# Reading a minibinder's interface with a CheW-like domain

Our target is a CheW-like domain-containing protein from a SAR324 cluster bacterium. The site is a patch of strands and surrounding loops, where hydrophobic side chains lie beside polar groups and exposed backbone.

Target sequence: MQNSNLVVSVDNNQQASSYQFVSFRVAGELFGVSILDVKEVTPMINITPVYHAPEEVLGYVNIRGEIHLVLDPRLILGLPAKKPDENSRIVIFKPTIAAPMGILVDHMEDVIEVRAHEVEQSGSIQGSSQGDNLNSQMISGICKLEKELLVVLNARNFLRKSSVS

We start from a helical minibinder of 89 residues: SRRLERRWEELYEEIEERLDGEGPADEEELEEAAVLLYEISEVMTGMKREVREGGASEEERREVERRQQETEELQLRYIERLIEWLFRQ

Co-folded model of the target and the binder:
Amino acid sequence: MQNSNLVVSVDNNQQASSYQFVSFRVAGELFGVSILDVKEVTPMINITPVYHAPEEVLGYVNIRGEIHLVLDPRLILGLPAKKPDENSRIVIFKPTIAAPMGILVDHMEDVIEVRAHEVEQSGSIQGSSQGDNLNSQMISGICKLEKELLVVLNARNFLRKSSVS
Amino acid sequence: SRRLERRWEELYEEIEERLDGEGPADEEELEEAAVLLYEISEVMTGMKREVREGGASEEERREVERRQQETEELQLRYIERLIEWLFRQ
């Protein structure tokens, strides 16, 4: 019998009261994704370009024999382009959340823990019948911190264009 | 081991069949292929560990390296199909 080792079931009660986000900077803005969606974070490594790929695709990386697609979150989020540097990191998502892929971020910040009520769910209030939900799909919530906003992203939506059905 | 090699061959064939589709990339096929790619990567990890721990011959080491290269090529074909699906419009 597989005892979940209490990892999933016990922490579910803790997660109902709080969230933990892996946080990072892109173009100076603070973003985060659920720690549960992140497989690992790697230092900047060589990204092999994919010929003729759309500009949002930086290429792929080989991590211990596993190939991962790397996307440029700046272009997906509508932020100014910038070349990576030695502080850049690749946030790799768990394969059960998304295909083998990750995003290139400007640099990592600390894990941020917030209470569930401190996260304002995005997109729900706009309920816009005009049907432009792309920003709400990418942004799952906003959390007001002491000095800035934490923009919470849904890791699954980096791989979805407009096929949210 | 022979068990891992058979497992690798089964996964490789199944992934290749899913990636050989001549029609448009399909989200369900890509999700299924991603699961299999994760599994074949775990098998490769096991083979590499056996070579490291077992005093493998040069022939055994070369065979694991060849299977690793073939696995990476399969992963690249998956990446190409995934890009086609993501940006078809």

Helix 3 of the binder runs from the target's N62 and G65, across L69, to P54 and L159. Helix 2 meets the target's E66, P95 and R160. Every structure and outcome here comes from prediction, with no affinity ever measured. We compare each mutant with the baseline, meaning the best design so far.

## Helix 2 beside the target's E66

We begin with S41Y. The binder's small S41 rests against the target's E66. The edit is computed to be unfavorable, and the mutant has no reliable docked position. Perhaps the ring needs more room than this spot offers.

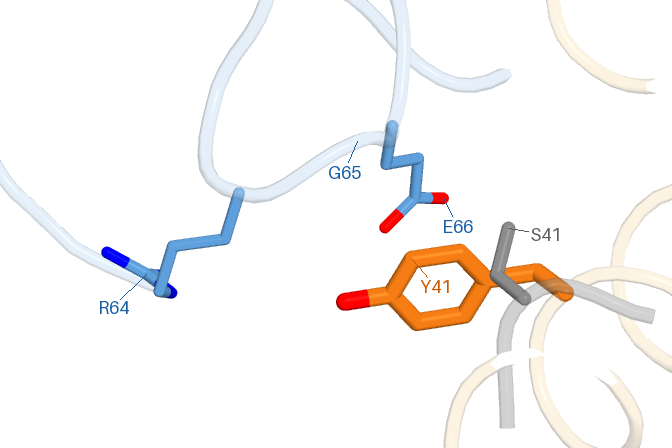
S41Y beside the target's R64, G65 and E66, with the old side chain in gray, the new one in orange and target residues in blue. Dashes in these pictures mark polar contacts in a single prediction; the text goes by what most predictions agree on, which may be fewer bonds.

## The hydrophobic face of helix 3

Now take L86M, where the binder's leucine touches the target's L159. This is computed to be favorable, so it enters the baseline. Methionine keeps L159 and also reaches the target's L71, while the binder's W85 picks up L159 and its Y38 picks up T96. A longer, flexible chain probably fits this greasy patch better.

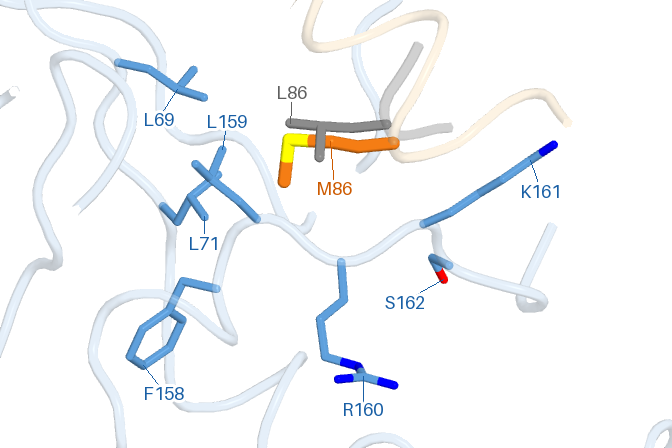
L86M with target residues including L69, L71 and L159.

I83M makes a similar exchange a turn earlier, where isoleucine sits among the target's V50, V57 and L69. It is computed to be strongly unfavorable. Yet methionine touches the same residues, and elsewhere the binder merely trades Y38's contact with T96 for one between E72 and I67. The contacts leave the drop unexplained, though isoleucine's compact, branched shape may matter.

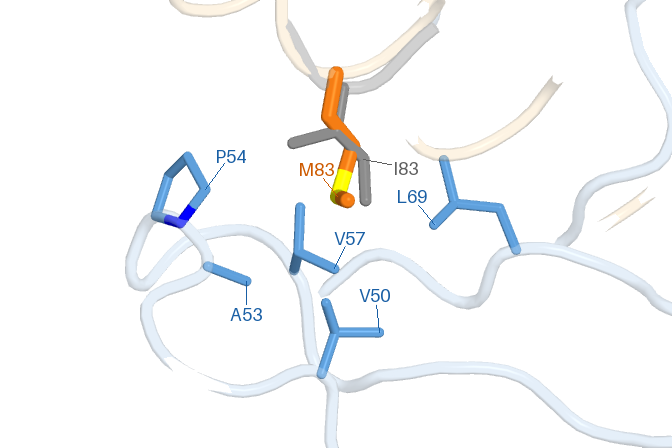
I83M among the target's V50, A53, P54, V57 and L69.

What about M86H, replacing the methionine that lies against the target's L71 and L159? The edit is computed to be very unfavorable, and the binder's placement becomes uncertain. A rigid, polar ring is probably a poor partner for leucines.

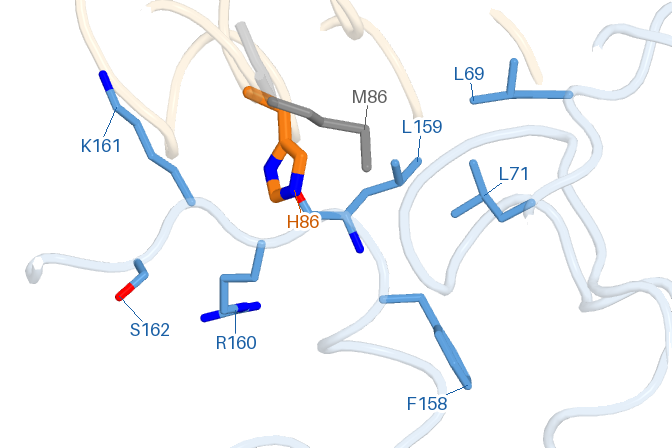
M86H near the target's L69, L71 and L159.

Next door, F87M removes a ring that covers the target's P54, E56 and V57. It is computed to be favorable, and we carry it forward. Methionine keeps only P54, but its neighbors rearrange: the binder's I83 trades V57 for A53, and M86 takes up V57. Y38 also leaves the target's T96. Removing the ring may let the helix settle more comfortably.

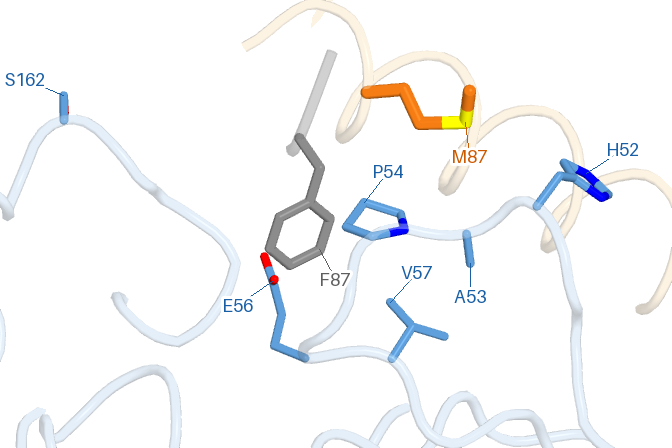
F87M by the target's A53, P54, E56 and V57.

Y78H changes the binder tyrosine lying on the target's A99 and P100. This one is computed to be unfavorable. Histidine only grazes that pair, and the binder's I79 switches from L69 to Y60. The larger ring likely covers the proline better.

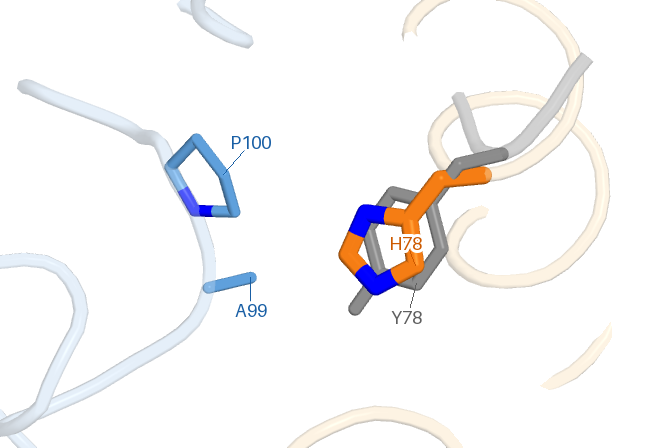
Y78H opposite the target's A99 and P100.

## Helix 2 and the target's P95

Y38N+E39Q+S41N changes several binder residues together. Y38 touches the target's P95, E39 has no lasting partner, and S41 touches E66. The combination is computed to be favorable and becomes the baseline. The asparagines keep the old partners, Q39 stays free, and the binder's Q75 gains a hydrogen bond to the target's G65 backbone. This mutant alone cannot tell us which edit helps.

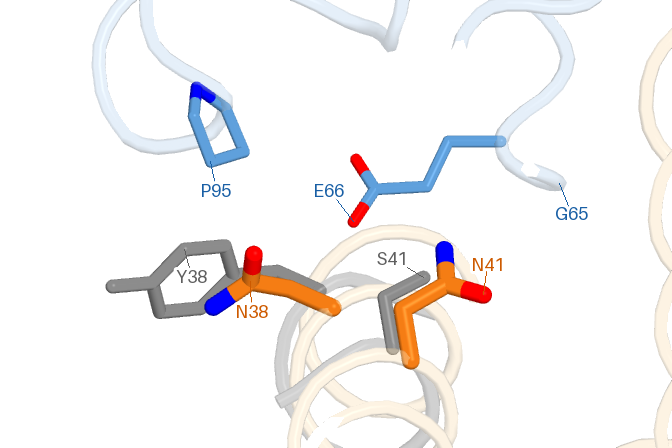
S41N and Y38N with the target's G65, E66 and P95.

N38Y restores tyrosine where the binder's asparagine meets the target's P95. The edit is computed to be roughly neutral, so N38 stays. Tyrosine touches P95 too, suggesting that position 38 contributes little to the preceding gain.

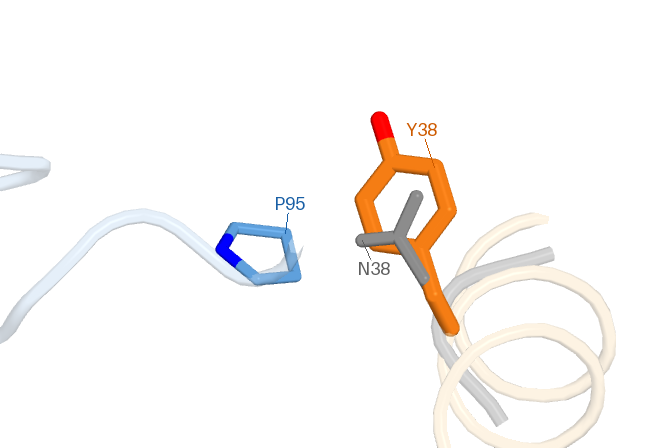
N38Y next to the target's P95.

## Helix 3 beside the target's L159

Consider M86T. The binder's methionine currently spans the target's V57 and L159. The change is computed to be unfavorable. Threonine loses V57 and scarcely reaches L159. Taken with leucine and histidine, it suggests that this position prefers a long, flexible, nonpolar chain.

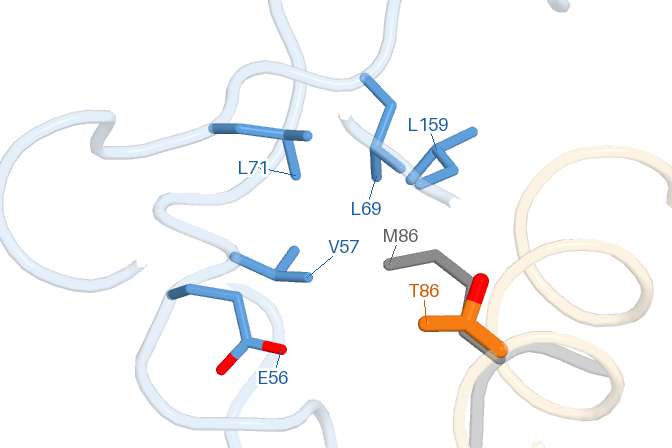
M86T with target residues including V57, L71 and L159.

## Back beside the target's E66

In N41K, lysine replaces the binder asparagine resting on the target's E66. It is computed to be strongly unfavorable. Lysine still touches E66, but despite the opposite charges, no salt bridge appears. The contacts do not explain the size of the loss; like tyrosine, lysine may simply be too large.

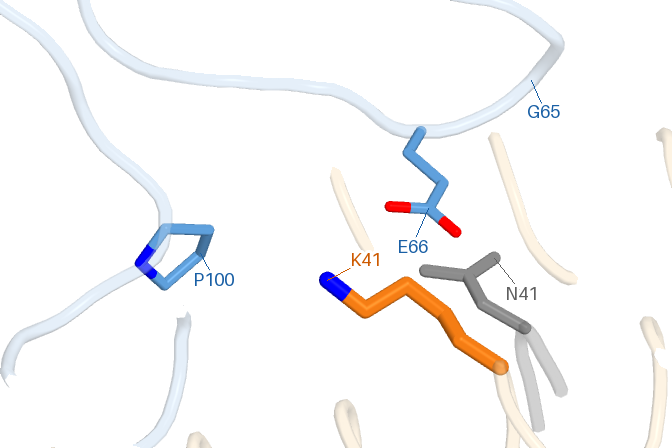
N41K near the target's G65, E66 and P100.

N41S returns that same E66-facing residue to serine. The reversion is computed to be unfavorable. Serine keeps E66, but the binder's Q75 loses its hydrogen bond to the target's G65 backbone, and E72 stops touching G65. So we can credit N41 with at least part of the triple edit's gain. A medium-sized amide seems to support the nearby polar contacts.

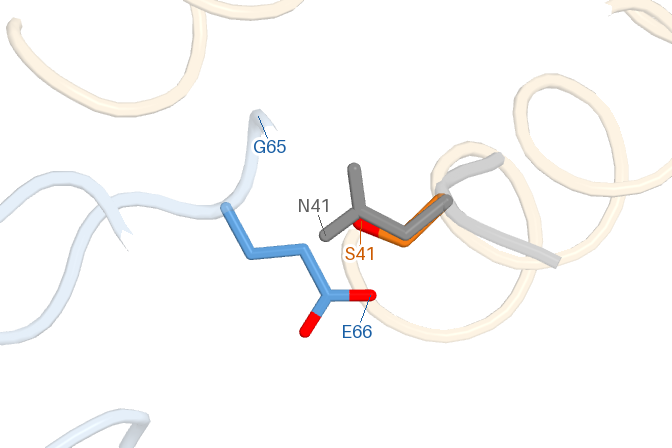
N41S beside the target's G65 and E66.

## The polar contacts of helix 3

Now we have N38Y+E72Q+E80K. In the baseline, N38 touches the target's P95, E72 hydrogen-bonds to N62 and rests on G65, and E80 hydrogen-bonds to H52. Together the edits are computed to be very unfavorable. Y38 touches P95 and T96, Q72 keeps G65 but loses the N62 bond, and K80 finds no stable partner. The binder's Y78 also leaves A99. Since N38Y alone is neutral, suspicion falls on the glutamate replacements, but we cannot separate them.

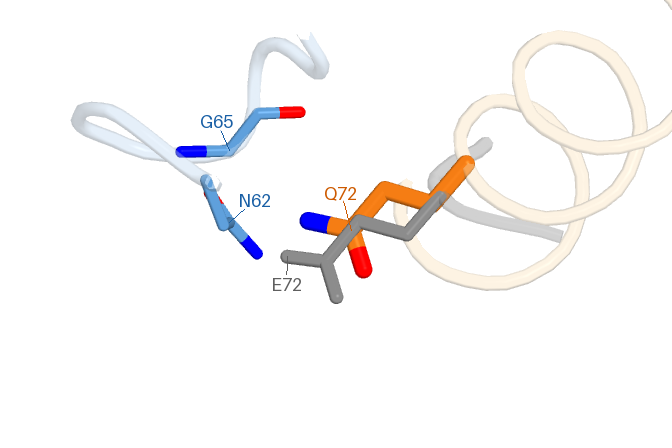
The E72Q edit with the target's N62 and G65.

Q68D+Q75N+L76A shortens three binder side chains. Q68 hydrogen-bonds to the target's G65 backbone, Q75 bonds to the G65 and I67 backbones, and L76 lies against Y60 and I67. This mutant is computed to be strongly unfavorable. Those backbone bonds vanish, although N75 touches Y60 and I67, and A76 only brushes V50 and Y60. The binder shifts, bonding N41 to the target's N62 and E72 to Y60, while giving up the salt bridge from its E27 to R160 and its helix 2 contacts with P95 and E66. Lost reach is a plausible cause, though no single edit can be blamed.

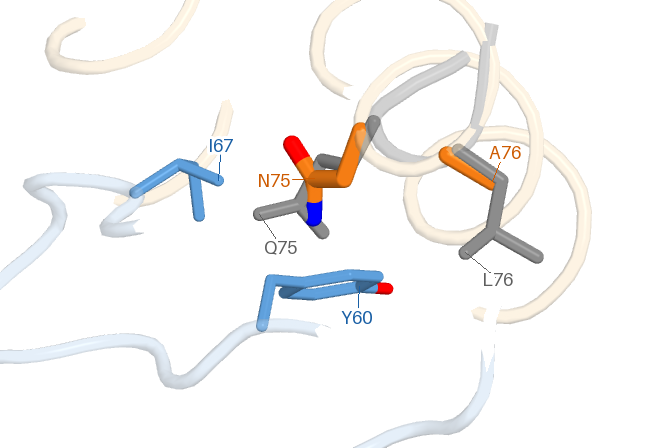
Q75N and L76A with the target's Y60 and I67, the old binder overlaid on the new pose.

E72G removes the binder side chain that bonds to the target's N62 and rests on G65. On its own, it is computed to be very unfavorable. Glycine just skims I67, the binder moves, and its distant Q89 lets go of L159 and K161. The glutamate probably helps hold the helix in register, and glycine may also loosen the helix itself.

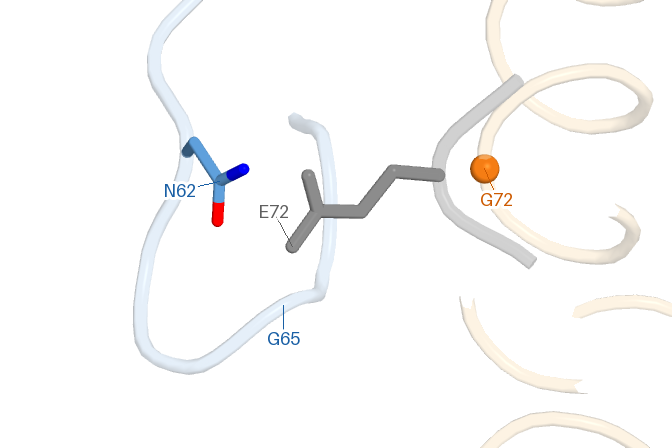
E72G facing the target's N62 and G65.

E80D shortens the binder glutamate that hydrogen-bonds to the target's H52. It is computed to make little difference, and the baseline keeps E80. Aspartate makes no persistent contact, so that bond appears dispensable, at least when the negative charge remains.

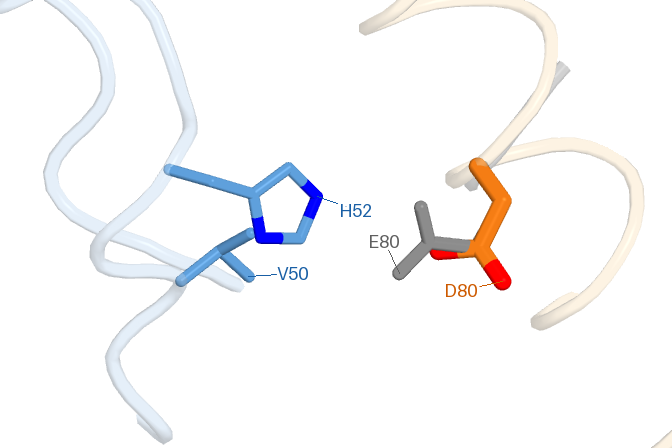
E80D near the target's V50 and H52.

## What this target wants

The best design carries Y38N+E39Q+S41N+L86M+F87M. Its modelled interface is confident, and it is computed to be far more favorable than the start.

Its sequence is: SRRLERRWEELYEEIEERLDGEGPADEEELEEAAVLLNQINEVMTGMKREVREGGASEEERREVERRQQETEELQLRYIERLIEWMMRQ

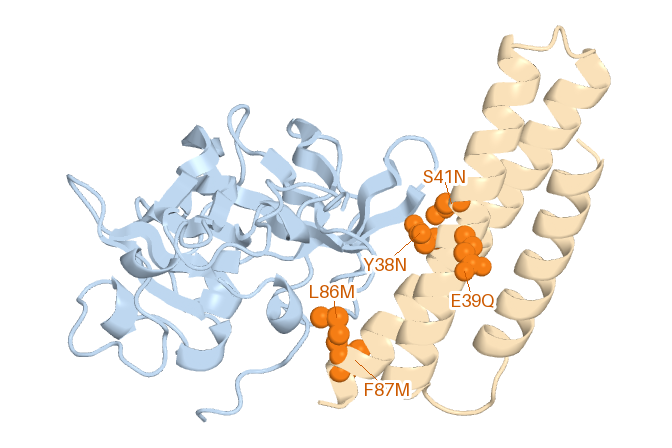
The final complex, with the target in pale blue, the binder in pale orange and side chains that differ from the start as orange spheres.

The predictions favor a helix with a hydrophobic end and a polar stretch. At the hydrophobic end, they prefer the binder's isoleucine at 83 against the target's V50, A53 and L69, methionine at 86 against V57 and L159, and methionine at 87 against P54. Tyrosine at 78 suits the target's A99 and P100.

In the polar stretch, they favor glutamate at 72 for the target's N62, supported by asparagine at 41 on helix 2 beside E66. The binder's Q68 and Q75, which reach the target's backbone, and L76 appear worth keeping, though they are only tested together. Position 38 accepts asparagine or tyrosine, and position 80 accepts either acid.

The predictions argue against bulky side chains at 41, polar ones at 86, methionine at 83, histidine at 78 and glycine at 72.